# Side-chain changes in a minibinder against a Txe/YoeB family toxin

The target was a Txe/YoeB family addiction module toxin from Longimicrobium sp.

Target sequence: MSSSGSIMTAAKRRADEPATSPAVPKEDRQAIVFSRFRQDLAWWIGSSPRTALRVMRLVEEIVRDPYFGTGKPEGLKHDKLGSWSRRITDSDRLIYLVQGASVYFLAARWHYERR

Starting binder: SREAEFQTIVRFAFEALKRFAGTGGLSEEQREILEELLVAGPEALDGYEFSEELEELLEELASRDPEEVSDEELQRFLRLFLAAHEREMRRRRQ

Folding the sequences together gives this model.
């Protein structure tokens, strides 16, 4: 059946190879880490180091390509800044904002209910 | 409306963080206040009382591109907003 468990999601993007972007990947964007994000990461390190590792793997994916990757990249509709999210756990999200050659990492323990 | 004011506040808070956080222009507490707004909803400002000057400034800023405002204008926004924040925090401590 089509779910292709080994692929996990379309977010891994074997993507329709018809490239709509340059054939050569762009340089990694600079990561700018805000205080809330650092605090959230420290919390994960103390409470669930495995989750902290996943947060950092998401950071690496995002600086390479902020619009595709694991954790179901999703632009936040009606967001005042045009922020994006990635799933860290069922309930927690990594929130980031792309601007030019930079990615601003805003939070890593964010819930919709706490918005 | 409060929701529209919140959107303006968030846009200008982000610009202030970009310009001032890495230069010592914001205390750590001020930076954290502004950063929380970036991931909050409009209800985060429930209970805040904005001065007339802030209300007028927010109306003016609502149509402005934050990147185009001067440092002086942006610092005026910060002063007025942080004053409203401090009033609310003082009220909550009572």
């Amino acid at each position: 059946m089509s779910s292709s468990g080994s692929i996990m999601t379309a977010a891994k993007r074997r993507a329709d190879e018809p490239a709509t972007s340059p054939a050569v990947p762009k340089e990694d964007r600079q990561a700018i880490v805000f205080s809330r994000f650092r605090q959230d990461l420290a919390w994960w390190i103390g409470s669930s180091p495995r989750t902290a590792l996943r947060v950092m793997r998401l950071v690496e994916e995002i600086v390479r390509d902020p619009y595709f990757g694991t954790g179901k990249p999703e632009g936040l509709k009606h967001d005042k800044l045009g922020s994006w999210s990635r799933r860290i756990t069922d309930s927690d999200r990594l929130i980031y904002l792309v601007q030019g050659a930079s990615v601003y990492f805003l939070a890593a323990r964010w819930h919709y209910e706490r918005r | 409306s409060r929701e529209a004011e919140f959107q303006t506040i968030v846009r200008f808070a982000f610009e202030a963080l970009k310009r001032f956080a890495g230069t010592g222009g914001l205390s750590e507490e001020q930076r954290e206040i502004l950063e929380e707004l970036l991931v909050a909803g409009p209800e985060a400002l429930d209970g805040y009382e904005f001065s007339e000057e802030l209300e007028e400034l927010l109306e003016e800023l609502a149509s402005r591109d934050p990147e185009e405002v001067s440092d002086e204008e942006l610092q005026r926004f910060l002063r007025l907003f942080l004053a409203a924040h401090e009033r609310e925090m003082r009220r909550r401590r009572q």

Every structure and effect reported here was computed from a model of the complex, not measured.

## Helix 2 and the adjoining loop

The first candidate carried E35M and L38N in binder helix 2. E35 had rested against target F34 and hydrogen-bonded to S35 and the R36 backbone, while L38 had contacted target F34, L81 and L106. Relative to the starting design, which remained the parent, the pair made a far poorer predicted binder. No reliable pose emerged, possibly because hydrogen bonding and hydrophobic packing were removed together.

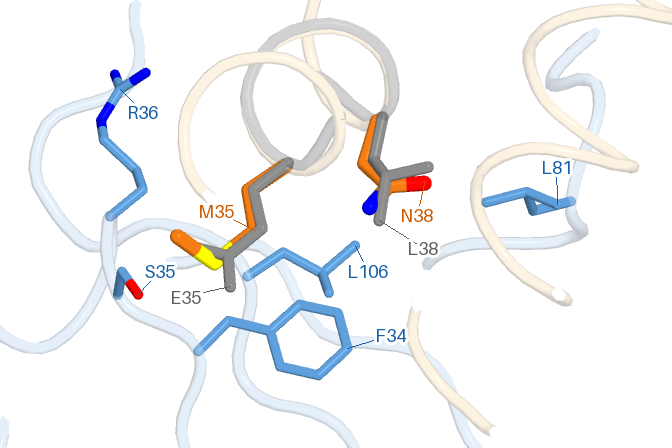
L38N and E35M overlaid on the parent's pose near target F34, S35, R36, L81 and L106, with old side chains gray, new ones orange and target residues blue. Only one of the repeated predictions is pictured each time, with dashes for its possible hydrogen bonds; the text goes by what most predictions agree on, which may be fewer bonds.

The next candidate combined K18M, E35N and V39Y. Besides the E35 contacts, these involved K18's hydrogen bond from helix 1 to target Q99 and V39's packing against target I95, L106 and W110. The variant's predicted affinity sank far below the parent's. Its placement was uncertain; losing the glutamate or crowding the valine's site could each have contributed.

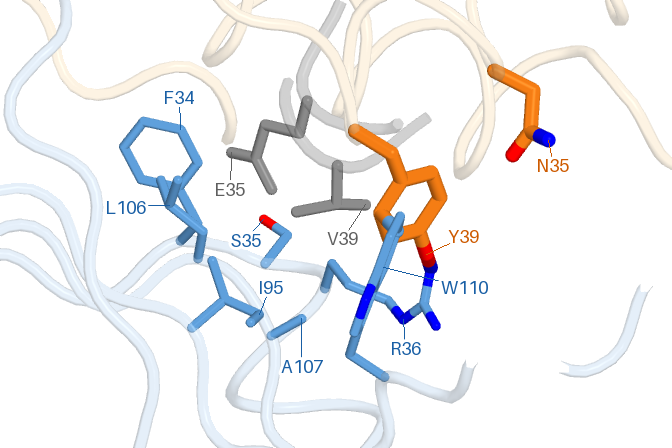
V39Y and E35N near target F34, S35, I95, L106 and W110.

L17V shortened a helix 1 residue lying against target F34, and A40E replaced a loop residue whose backbone hydrogen-bonded to target K80. Modelled association was on par with that of the parent, which was retained. V17 still reached F34, whereas E40 only grazed target R115, suggesting that the lost hydrogen bond was dispensable.

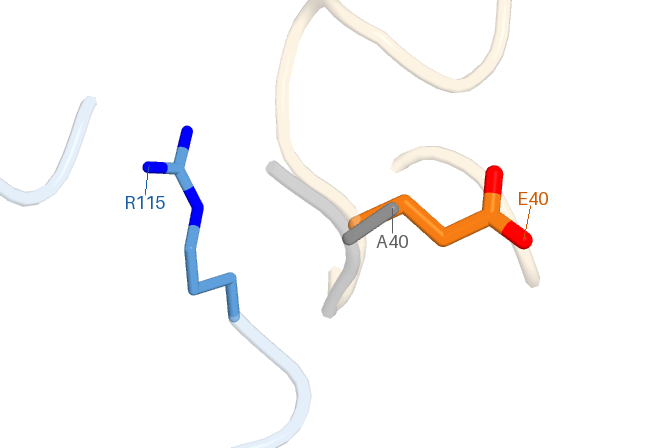
A40E beside target R115.

L38M altered the leucine facing target F34, L81 and L106, and G41Y added a side chain at a loop position without stable target contacts. The computed outcome was positive for binding, and this candidate became the parent. M38 kept F34 and L106 and made a backbone hydrogen bond to target K80. Y41 lay against target W110 and E113 and hydrogen-bonded to the E113 backbone. The ring plausibly extended the interface, although neither change was tested alone.

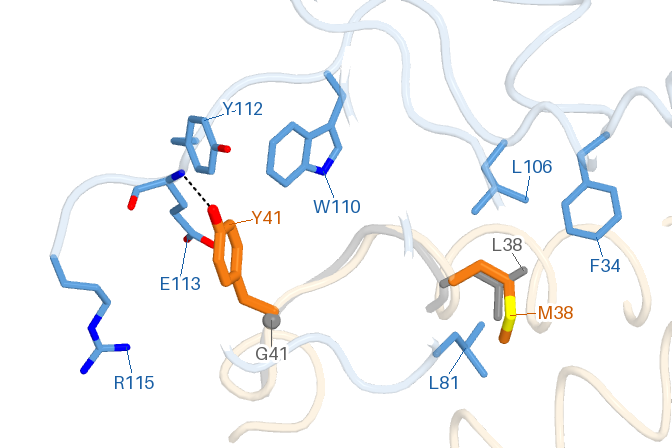
L38M and G41Y with target F34, L81, L106, W110 and E113.

## Around target F34, S35 and L81

E3M changed a helix 1 residue with no lasting target contact, and E35D shortened the glutamate touching target F34 and the S35 backbone. Relative to the parent, they made a poorer predicted binder and were dropped. M3 stayed unengaged, while D35 kept both contacts and added a hydrogen bond to target S35, so the contacts did not explain the decline.

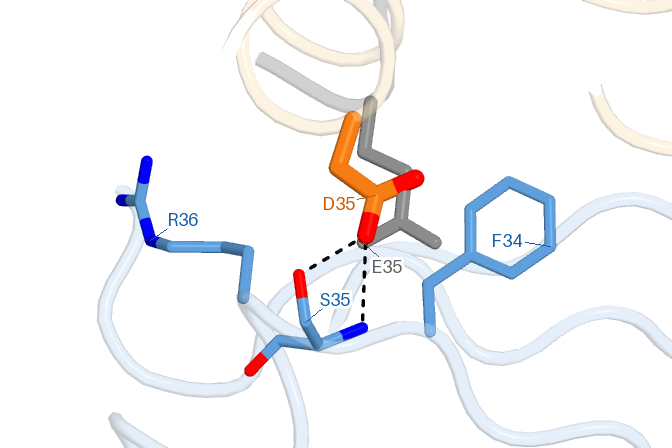
E35D beside target F34, S35 and R36.

L17I reshaped the side chain against target F34, alongside Q30E in helix 2 and E86R in helix 4, where neither original residue engaged the target. Predicted affinity rose above the parent's, and all three changes were carried forward. I17 still met F34, the other two remained out of contact, and binder E32 now reached target S35. A subtle shift in helix packing was possible, but no single change could be credited.

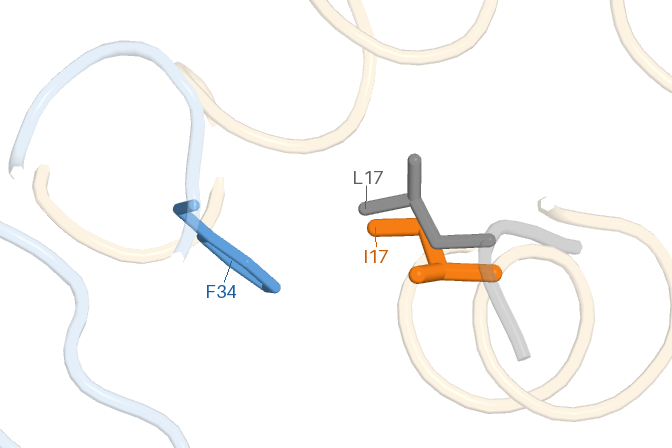
L17I beside target F34.

E35I and E36R replaced two binder glutamates, the first contacting target F34 and S35, the second forming a salt bridge with target R36. Modelled association was strongly disfavored relative to the parent, and both were discarded. The binder found no dependable position. Isoleucine's side chain cannot hydrogen-bond, and the new arginine may have repelled target R36.

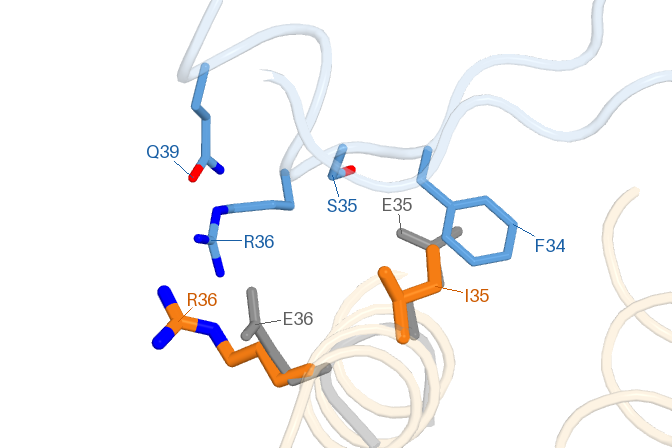
E35I and E36R overlaid on the parent's pose near target F34, S35, R36 and Q39.

V10Q changed a helix 1 contact with target L81, and L82F a helix 4 residue without a target partner. The computed outcome was flat for binding, so the parent stood. Q10 still touched L81, as binder M38 now did, and F82 remained unengaged. Position 10 apparently tolerated a longer, polar side chain.

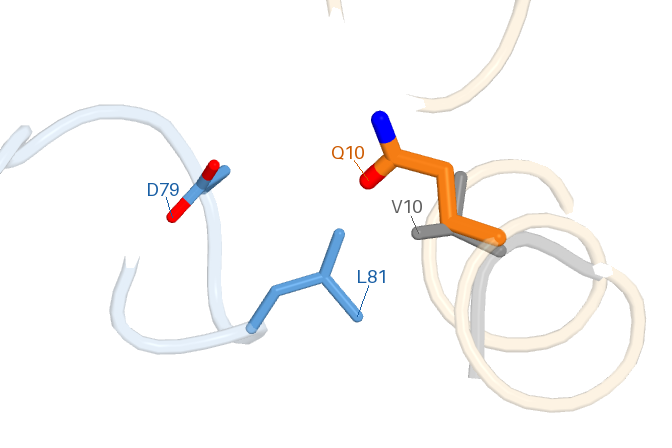
V10Q with target D79 and L81.

R11Y, E35W and E67A came next. Binder R11 and loop residue E67 had only brushed target L81 and Q99, respectively, while E35 held target F34 and the S35 backbone. The changes made a much poorer predicted binder than the parent and were not kept. No trustworthy pose was obtained; a bulky indole was probably a poor substitute for a carboxylate bonded to backbone.

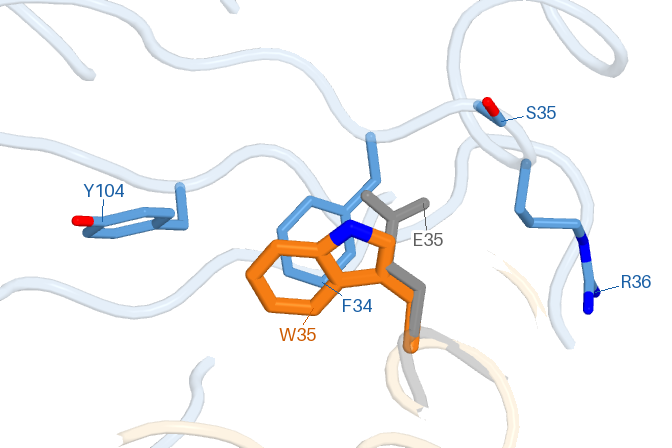
E35W overlaid on the parent's pose near target F34, S35, R36 and Y104.

## The interface rim and target W110

E32L replaced a binder residue hydrogen-bonded to target S35, and Y41N a ring that, in this parent, lightly touched target W110, Y112 and R115. Expected affinity fell below the parent's, and the candidate was set aside. L32 scarcely reached S35, N41 made no stable contact, and binder V39 lost its backbone hydrogen bond to W110. Either change could have been responsible, with the tyrosine perhaps having steadied the neighboring backbone.

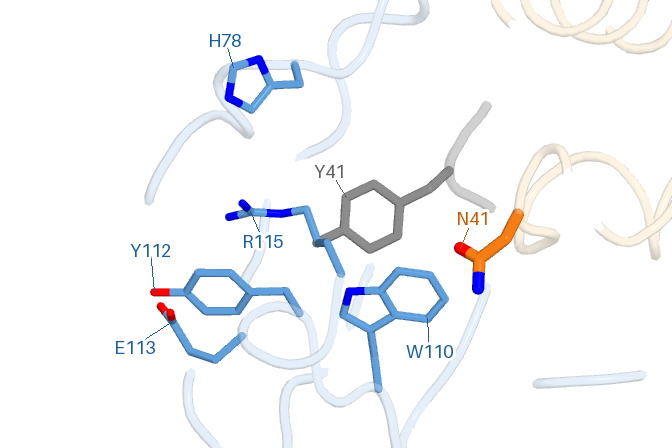
Y41N near target W110, Y112, E113 and R115.

R11L replaced the helix 1 arginine grazing target L81, and E36Q neutralized the salt-bridge partner of target R36. Predicted association was on par with the parent's, and neither change was adopted here. L11 settled against L81, Q36 lost contact, and binder E35 gained a hydrogen bond to target S35. Better packing may have offset the missing salt bridge, or both effects may have been small.

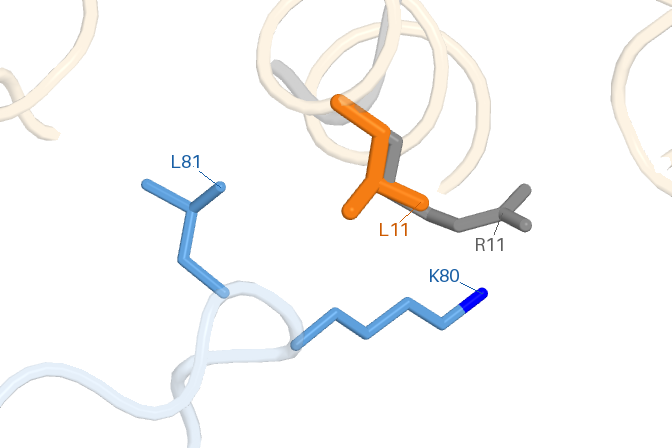
R11L with target K80 and L81.

Y41D and E67F altered two binder loop residues with light contacts, Y41 to target W110, Y112 and R115, and E67 to target Q99. The computed outcome was negative for binding, leaving the parent in place. Neither new residue held a target contact, although binder E35 again gained a bond to target S35. This second decline with a small polar residue at position 41 suggested that the ring was useful.

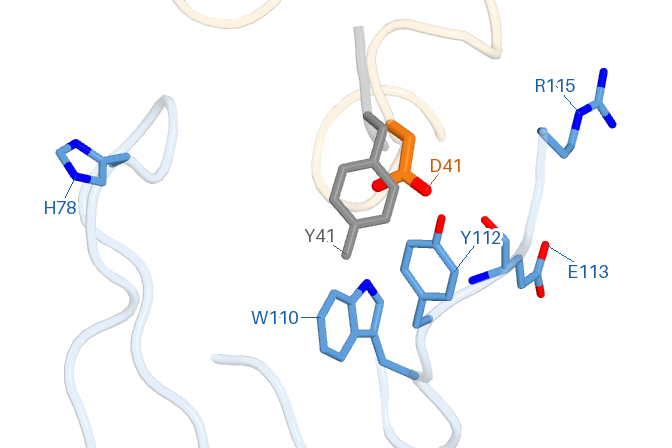
Y41D near target W110, Y112, E113 and R115.

## The binding faces of helices 1 and 2

F14R replaced the helix 1 phenylalanine nestled among target L81, L97, Q99 and Y104, and Y41W enlarged the ring near target W110. Relative to the parent, the pair made a far poorer predicted binder and was dropped. The pose could not be established. Placing a charge in a largely hydrophobic site was the likelier cause, though the tryptophan could not be excluded.

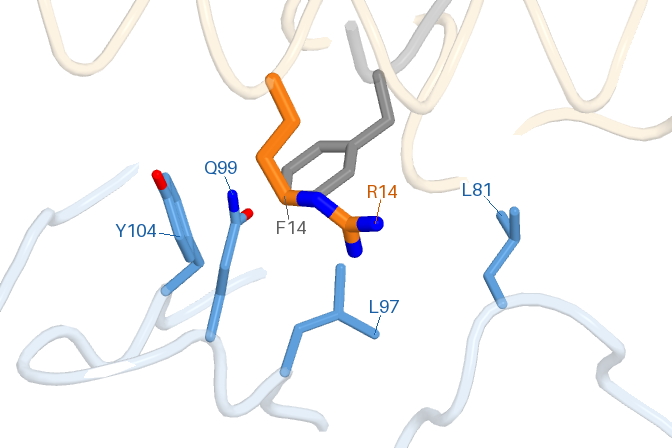
F14R among target L81, L97, Q99 and Y104.

Another candidate combined I17V, E35F and V39W. I17 and E35 had touched target F34, with E35 also bonding to the S35 backbone, and V39 had contacted target L106 and W110. Predicted affinity sank far below that of the parent, which was retained. The binder docked differently, with V17 on target L81, F35 on target L81 and L97, and W39 on target I95, L106 and W110, its backbone bonded to target R36. The two large rings probably did not fit the original arrangement.

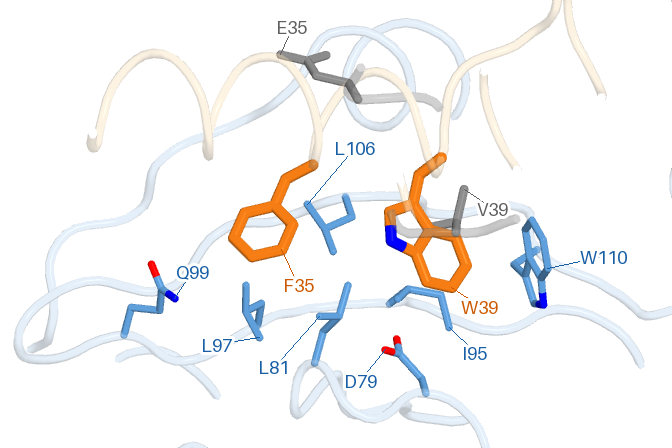
V39W and E35F with target L81, I95, L97, L106 and W110.

E32D and E35R changed the two binder glutamates hydrogen-bonded to target S35. Modelled association was heavily disfavored relative to the parent, and neither was kept. No well-defined complex resulted. Every candidate lacking a carboxylate at position 35 had fared far worse, which pointed to E35R, although that position was never changed alone.

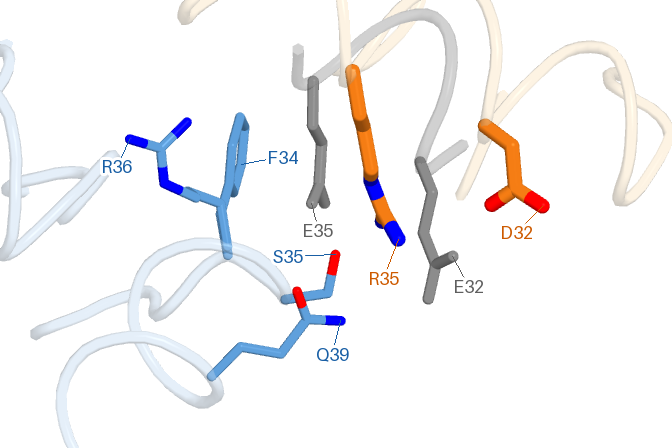
E35R and E32D near target F34, S35, R36 and Q39.

V10K and R11L changed neighbors in helix 1, where V10 had rested on target L81 and R11 had only skimmed it. The computed outcome was positive for binding, and both were kept. K10 formed a salt bridge with target D79, and L11 packed against target K80 and L81. Binder Q7 gained a hydrogen bond to the K80 backbone, and binder M38 reached L81. Charge pairing and hydrophobic packing plausibly worked together on this target loop, but their shares were not separated.

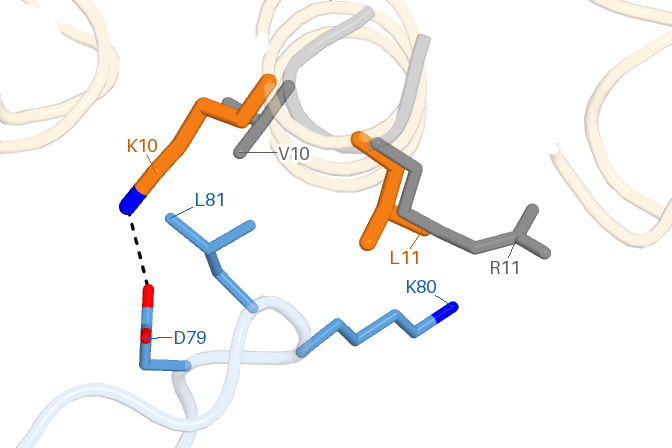
V10K and R11L with target D79, K80 and L81.

## The interface as a whole

That last candidate was the best overall, with far better predicted binding than the starting design. It carried V10K, R11L, L17I, Q30E, L38M, G41Y and E86R.

Final binder: SREAEFQTIKLFAFEAIKRFAGTGGLSEEEREILEELMVAYPEALDGYEFSEELEELLEELASRDPEEVSDEELQRFLRLFLAAHRREMRRRRQ

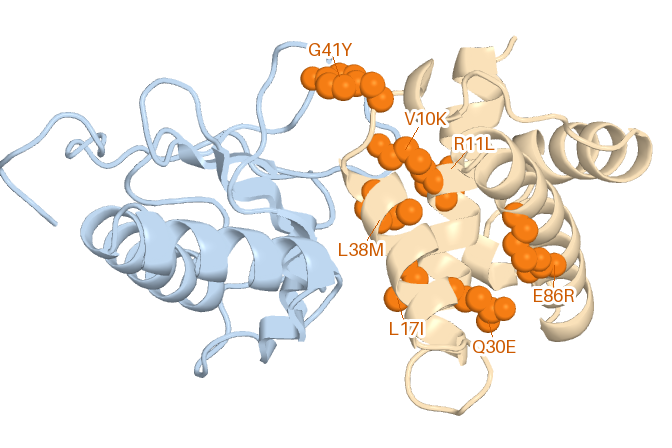
The final complex, with the target pale blue, the binder pale orange and side chains that differ from the start as orange spheres.

The predictions favored a hydrophobic center, with binder F14, I17, M38 and V39 covering target F34, L81, I95, L97, Y104 and L106. Beside it, they favored glutamate at binder position 35, hydrogen-bonded to the target S35 backbone. At the edges, the preferred binder had tyrosine at 41 against target W110, and lysine at 10 with leucine at 11 against the target's D79–L81 loop. Binder K18, E32 and E36 supplied polar contacts to target Q99, S35 and R36, although the E36 salt bridge appeared expendable.

As far as combined changes allowed a judgment, the predictions argued against replacing binder E35, even with aspartate, and against a charge at 14, small polar residues at 38 or 41, and large aromatic rings at 39.